User: The target is an endonuclease from Bacteroidota, possibly a single domain of it. Where does this antibody Fv sit on it?

Target: MDIFVYILFSIKDDDRFEFGFASDLETRIKAHNQGLSPLTKNFRPWKLFATKKVETRSQAAIMVKDLRRMKSKDGMVIYMLQNDFVVSKE

Starting Fv: VH: QVQLQQSGADLVRPGASVKLSCTASGFDFTDYSMHWVKQRPEQGLEWIGRINPGNGDTKYAPKFQDKATLTADTSSNTAYLQLSSLTSEDTAVYYCGRSSSLNSWGQGTTLTVSS VL: DIVMTQSQKLMSTSVGDRVSITCKASQIVYFFVAWYQQKPGQSPKPLIYLASYRHTGVPDRFTGSGSGTDFTLTINNVQSDDLADYFCLQFLDDLSTFGAGTKLELK

Folding the sequences together gives this model.
Amino acid sequence: MDIFVYILFSIKDDDRFEFGFASDLETRIKAHNQGLSPLTKNFRPWKLFATKKVETRSQAAIMVKDLRRMKSKDGMVIYMLQNDFVVSKE
Amino acid sequence: QVQLQQSGADLVRPGASVKLSCTASGFDFTDYSMHWVKQRPEQGLEWIGRINPGNGDTKYAPKFQDKATLTADTSSNTAYLQLSSLTSEDTAVYYCGRSSSLNSWGQGTTLTVSS
Amino acid sequence: DIVMTQSQKLMSTSVGDRVSITCKASQIVYFFVAWYQQKPGQSPKPLIYLASYRHTGVPDRFTGSGSGTDFTLTINNVQSDDLADYFCLQFLDDLSTFGAGTKLELK
């Protein structure tokens, strides 16, 4: 079963990025956009920015934690490039 | 509907100070950064700075560090740009905008500094 | 400071044409570029954010492309209503900077 680390951006506020992981990206993005998460509901709609396929949930959790520690957009993108994330719409 | 309503045109003398306002509606004012932009004829657009109304944090472009002061009043959903020690170089249209990508703009305030 | 250069100050076109307006950053800004349209006496109107995403209500004939340092706003099938000034903005982090603008006019 494939596990994806994902990066979402808010269409409502493009200063906002959210990080998570899931095996079914479309269902997870739909859940965010339906308002099922307190952290994301106020900045809907959300759109996929980038993904990284990983082998384990432990690997995914570490990457999400690393992304959440970034203090700048520059840091986030450097991390994406160093870890071979696939950008959804280059 | 997101709306940023700016204060009206102002005519002021050199050396004075002025406080321009930007009143927000249609969104939660404390959830978004508010940005200010200066536009002079033939000289383009310049980013002045931003404020996060939820915590009061500010950031300024170096050119405006000693010229501009950004404040916000969450009870009235209003962001303010104060400009000090006015000179003719401060004659411009000033815009407020929402978020770093400036995804919404006010209508602009024309400031004229004239002796 | 990151300088955003729009090398074409004025572009002449005809209705129905395709026009490409370029913007070059002096440093890598990845995807953090936005585009605006401004008509005389009006505030700028958001067109594109994150280099390639259209704002709500912006017609499909406006497309943004590029990453890193080289960015392009393309207008397909130019309409008379598209005659305006166009600006790019980098918003990588604080200290955002604008391009000087490109005026699009009819031949």

Reply: It covers the target's acidic D13–D15 loop, a strand surface around F9 and F49, and a helix bearing K73, D74 and V77. Numbering is sequential along each chain. All structures and outcomes here are computed predictions about the interface, not measurements.

User: Each round builds on the best design so far, the parent. Does light-chain Y30S+L92F help or hurt?

Reply: It is predicted to hurt. Light-chain Y30 hydrogen-bonds to target D74 and touches V77, while light-chain L92 lies against target K73 and D74. Serine may be too short to replace the ring, but the variant has no reliable pose to check.

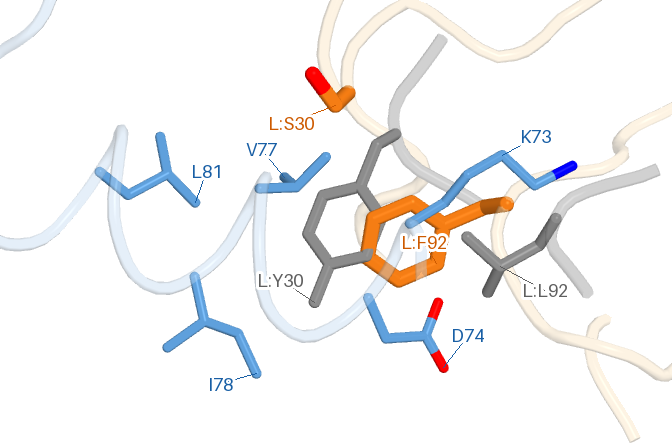
Light-chain Y30S+L92F near target K73, D74 and V77, with old side chains gray, new ones orange and target residues blue. Here and below, any dashes link polar atoms that lie close in one sampled model; some don't hold up in repeat predictions, and the text doesn't count them.

User: Good or bad for binding: light-chain Y53W+L92D?

Reply: Very bad, by prediction. Light-chain Y53 rests on target F9 and K47. The variant cannot be placed confidently, so crowding by tryptophan and repulsion between aspartate and target D74 are only possibilities.

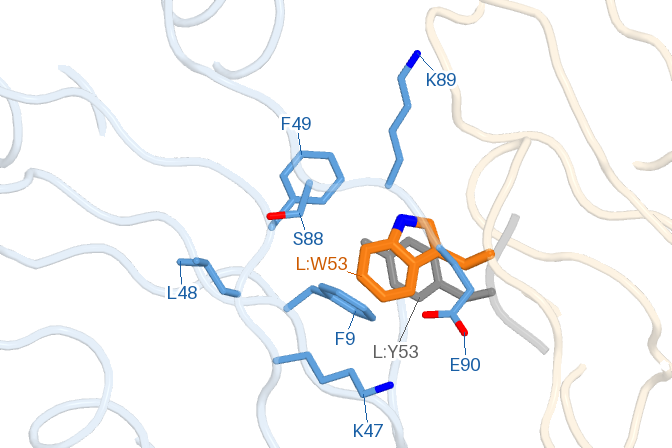
Light-chain Y53W near target F9, K47 and F49.

User: How would binding shift with light-chain L92D+D93K?

Reply: It is predicted to weaken. The swaps replace a leucine touching the target helix and an aspartate bonded to target K73's backbone. No trustworthy pose emerges to show what their replacements do.

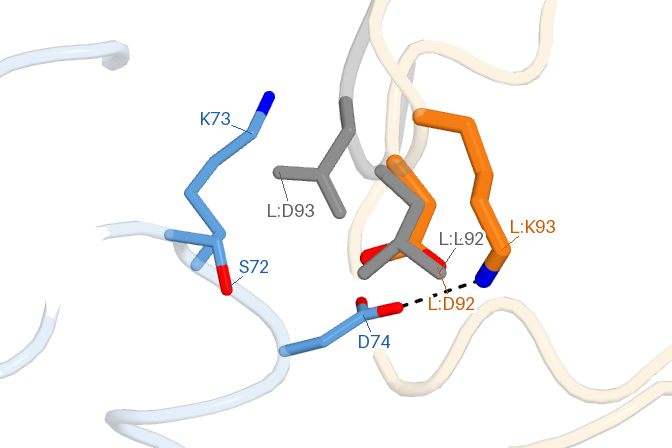
Light-chain L92D+D93K beside target S72, K73 and D74.

User: Is light-chain F31Y+F91K an upgrade?

Reply: Yes, a large predicted upgrade, and it becomes the parent. The lysine keeps the backbone hydrogen bond to target K73 and adds salt bridges to target D14 and D15. The tyrosine covers target F49 and V87, as phenylalanine does. Charge pairing plausibly outweighs some hydrogen bonds lost elsewhere, though neither swap is tested alone.

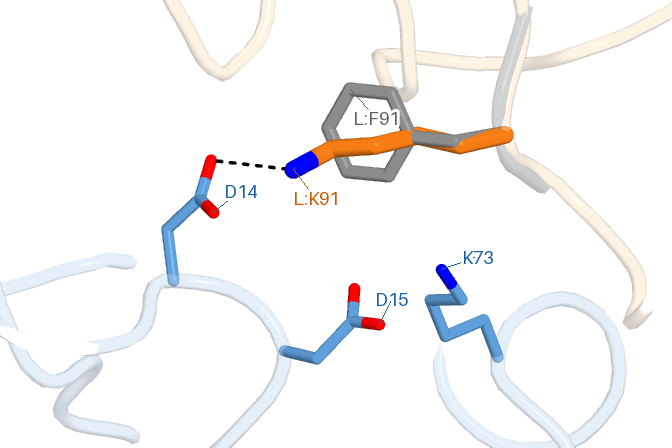
Light-chain F91K with target D14, D15 and K73.

User: Predict the effect of heavy-chain S99T + light-chain Y53F on complex formation.

Reply: It is predicted to be favoured, and both swaps carry forward. Threonine trades a hydrogen bond to target D13 for packing against it. Phenylalanine gives up bonds to the target's L48 and S88 backbone and settles against F9, F49, S88 and E90. This partly aromatic patch may suit a less polar ring.

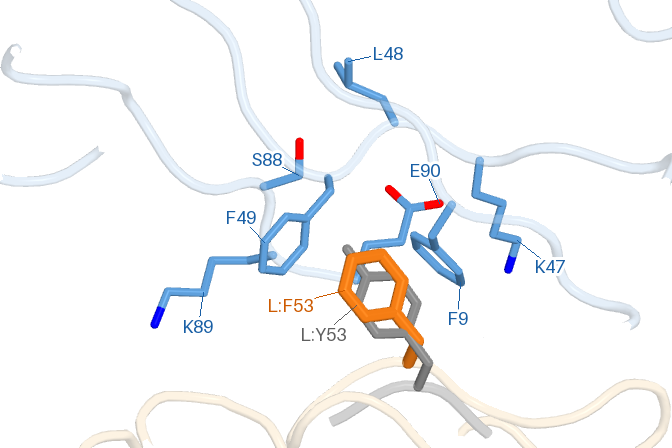
Light-chain Y53F among target F9, F49, S88 and E90.

User: Does heavy-chain S100N + light-chain L50T help or hurt?

Reply: It hurts badly in the prediction. Asparagine bonds to target K12's backbone in place of serine's bond to target D15. Threonine keeps leucine's contact with target F9 but misses F49. The pose also shifts, taking light-chain Y30 off target D74 and V77.

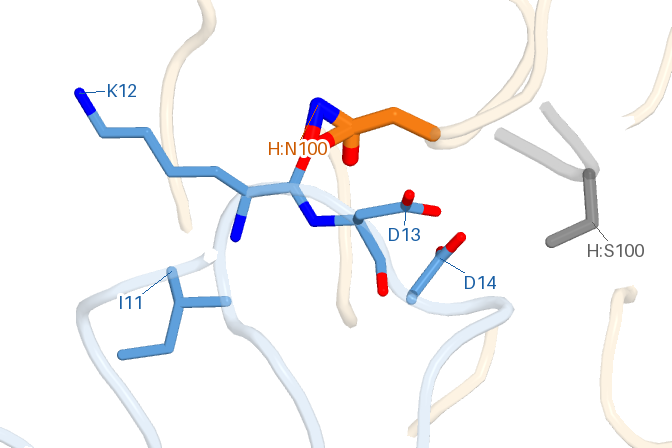
Heavy-chain S100N near target K12 and D13, with the old binder laid onto the new pose.

User: Good or bad for binding: light-chain Y49H+L92S?

Reply: Good, as modelled, making this the new parent. Histidine, at a framework position, retains tyrosine's contacts with target F9 and D14, reaches I11 and hydrogen-bonds to D14. Serine hydrogen-bonds to target D74, where leucine only packs, although a backbone bond to target K73 goes. Both offer polar partners to acidic side chains, which may explain the gain.

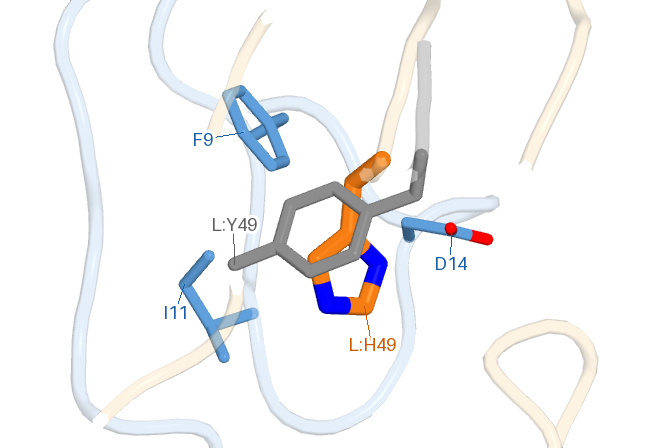
Light-chain Y49H beside target F9, I11 and D14.

User: How would binding shift with heavy-chain S100R+S101Q?

Reply: It is expected to weaken sharply. The serines weave hydrogen bonds into the target's I11–D15 loop, and glutamine still bonds to that backbone. Arginine exchanges its position's hydrogen bonds for a salt bridge to target D15, but approaches the target's positive K73. Light-chain H49 also loses target D14. Long side chains probably fit this loop poorly.

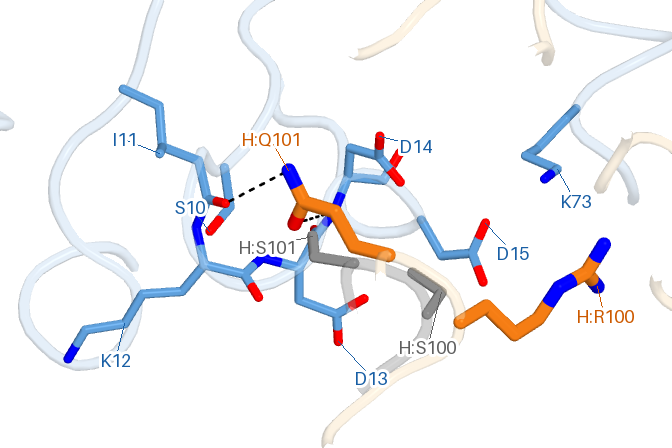
Heavy-chain S100R+S101Q with target D13, D14, D15 and K73.

User: Is light-chain F32Y+F53G an upgrade?

Reply: No, a steep predicted downgrade. Tyrosine stays against target K73 and V77 and adds a bond to K73's backbone. Glycine only grazes the target's F9 patch, so the missing ring is the likelier cause, though heavy-chain S100 also loses loop contacts.

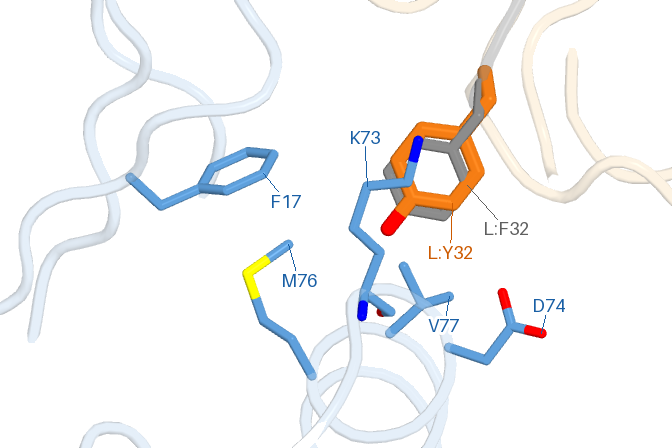
Light-chain F32Y near target F17, K73 and V77.

User: Predict what light-chain F53Y+K91D does to complex formation.

Reply: It is predicted to be strongly disfavoured. The parent's lysine pairs with target D14, so aspartate would presumably be repelled there. Without a dependable pose, that cannot be separated from the effect of the restored hydroxyl.

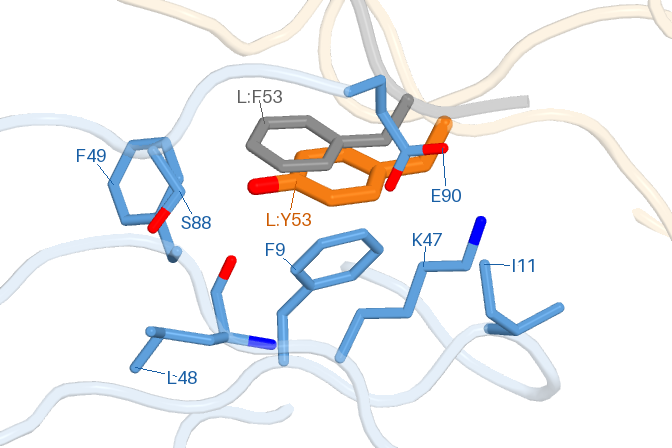
Light-chain F53Y near target F9, F49 and S88, with the variant laid onto the parent's pose.

User: Does light-chain Y31W+F32Q help or hurt?

Reply: It is predicted to hurt greatly. Tryptophan keeps tyrosine's contacts with target F49, V77 and V87 and adds M80 and L81. Glutamine hydrogen-bonds to target K73 and D74 but leaves V77, while several heavy-chain hydrogen bonds disappear. The added contacts apparently cannot offset those losses.

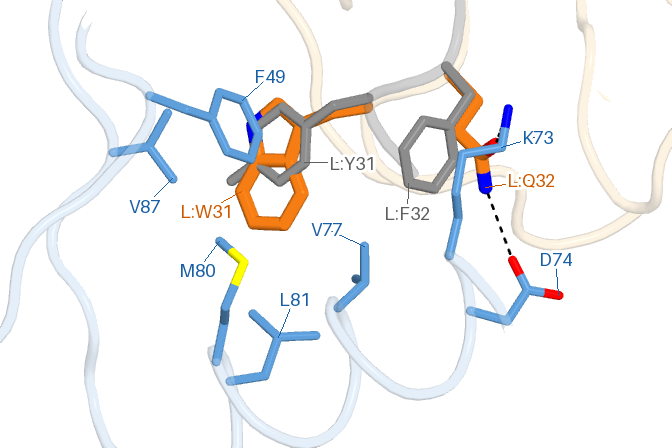
Light-chain Y31W+F32Q among target F49, K73, V77 and M80.

User: Good or bad for binding: light-chain Y31F+F53Y?

Reply: Very bad, as computed. Both swaps restore starting residues. Phenylalanine loses target V77, while tyrosine regains its bonds to the target's L48 and S88 backbone but leaves F49. Heavy-chain bonds to the acidic loop also drop away. Which ring carries the hydroxyl seems to matter, perhaps by altering how the Fv sits.

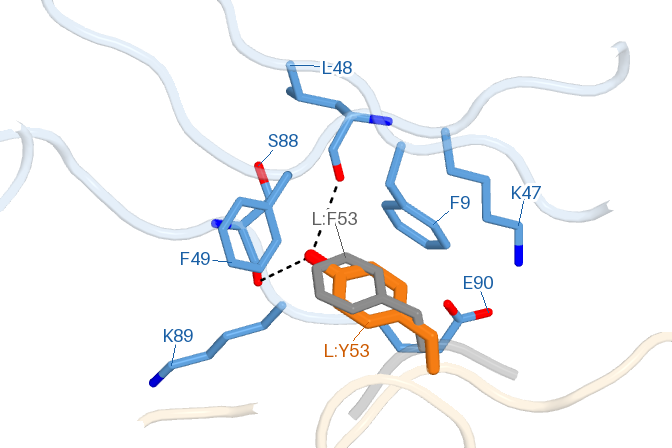
Light-chain F53Y beside target F9, L48, F49 and S88.

User: How would binding shift with heavy-chain S101N+N103Y?

Reply: The prediction is weaker binding. Of serine's bonds to the target backbone at I11 and D14, the new asparagine keeps only the first. Tyrosine forfeits a bond to target K12's backbone and finds no lasting partner, suggesting a looser hold on the loop.

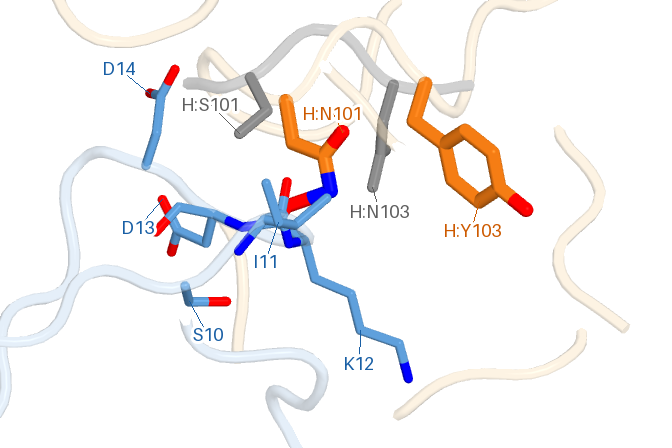
Heavy-chain S101N+N103Y along target I11, K12 and D14.

User: Is heavy-chain T99K + light-chain F53W an upgrade?

Reply: No, a major downgrade in the prediction. Lysine still touches target D13 but lacks threonine's bond to target K12's backbone. Tryptophan meets target F9, K47 and E90 while losing F49 and S88, so the larger ring may sit less snugly.

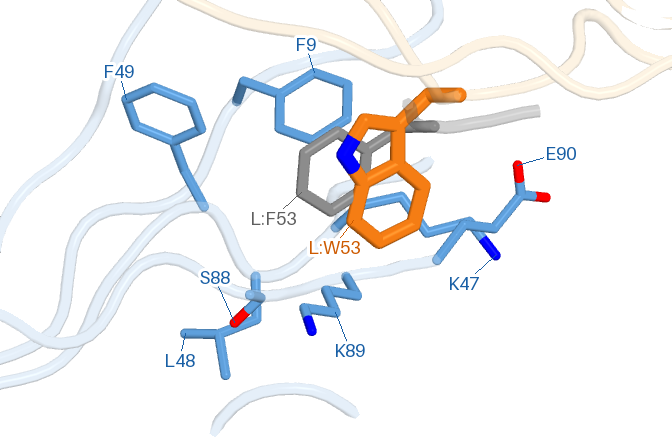
Light-chain F53W near target F9, K47 and E90.

User: Predict how heavy-chain Y32S + light-chain L50A affects complex formation.

Reply: It is predicted to be heavily disfavoured. Tyrosine lies against target K12 and F43 and bonds to N42's backbone, whereas serine makes no stable contact. Leucine spans target F9, F17 and F49, but alanine reaches only F9. Both smaller residues probably sacrifice useful packing.

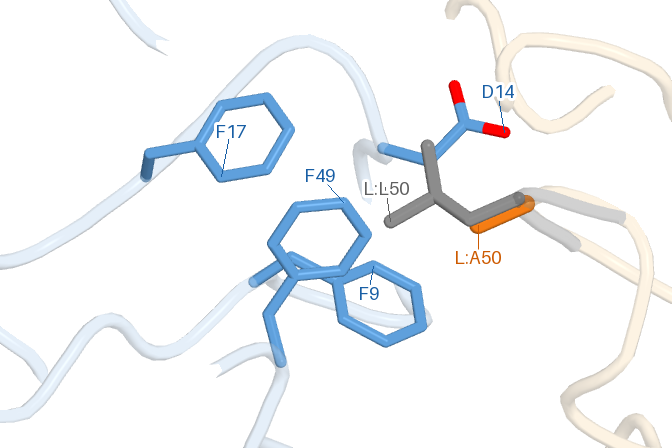
Light-chain L50A with target F9, F17 and F49.

User: Which design comes out best overall?

Reply: The one carrying heavy-chain S99T and light-chain F31Y+Y49H+Y53F+F91K+L92S. It is predicted to bind far better than the start, with a confidently modelled interface.

Its sequence: VH: QVQLQQSGADLVRPGASVKLSCTASGFDFTDYSMHWVKQRPEQGLEWIGRINPGNGDTKYAPKFQDKATLTADTSSNTAYLQLSSLTSEDTAVYYCGRTSSLNSWGQGTTLTVSS VL: DIVMTQSQKLMSTSVGDRVSITCKASQIVYYFVAWYQQKPGQSPKPLIHLASFRHTGVPDRFTGSGSGTDFTLTINNVQSDDLADYFCLQKSDDLSTFGAGTKLELK

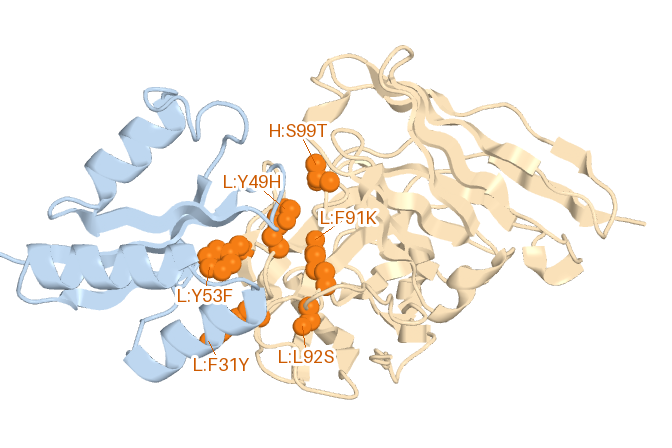
The whole final complex, with the target pale blue, the binder pale orange and side chains that differ from the start as orange spheres.

User: What does this target want from a binder?

Reply: The swaps come in pairs, so preferences at single positions are inferences. At the target's acidic loop, the predictions favour compact hydrogen-bonding residues, namely heavy-chain T99, S100, S101 and N103. Light-chain H49 and positively charged K91 engage target D14, and heavy-chain Y32 supplies a ring against target K12 and F43.

On the target's F9 and F49 surface, they favour hydrophobic light-chain L50 and F53. Along the target helix, they favour aromatic light-chain Y30, Y31 and F32 around target V77, with small, polar light-chain S92 facing target D74.

They argue against acids at light-chain 91 and 92, larger residues at heavy-chain 99–101 and 103, tyrosine or tryptophan at light-chain 53, and trimming the side chains that cover the target's hydrophobic patches.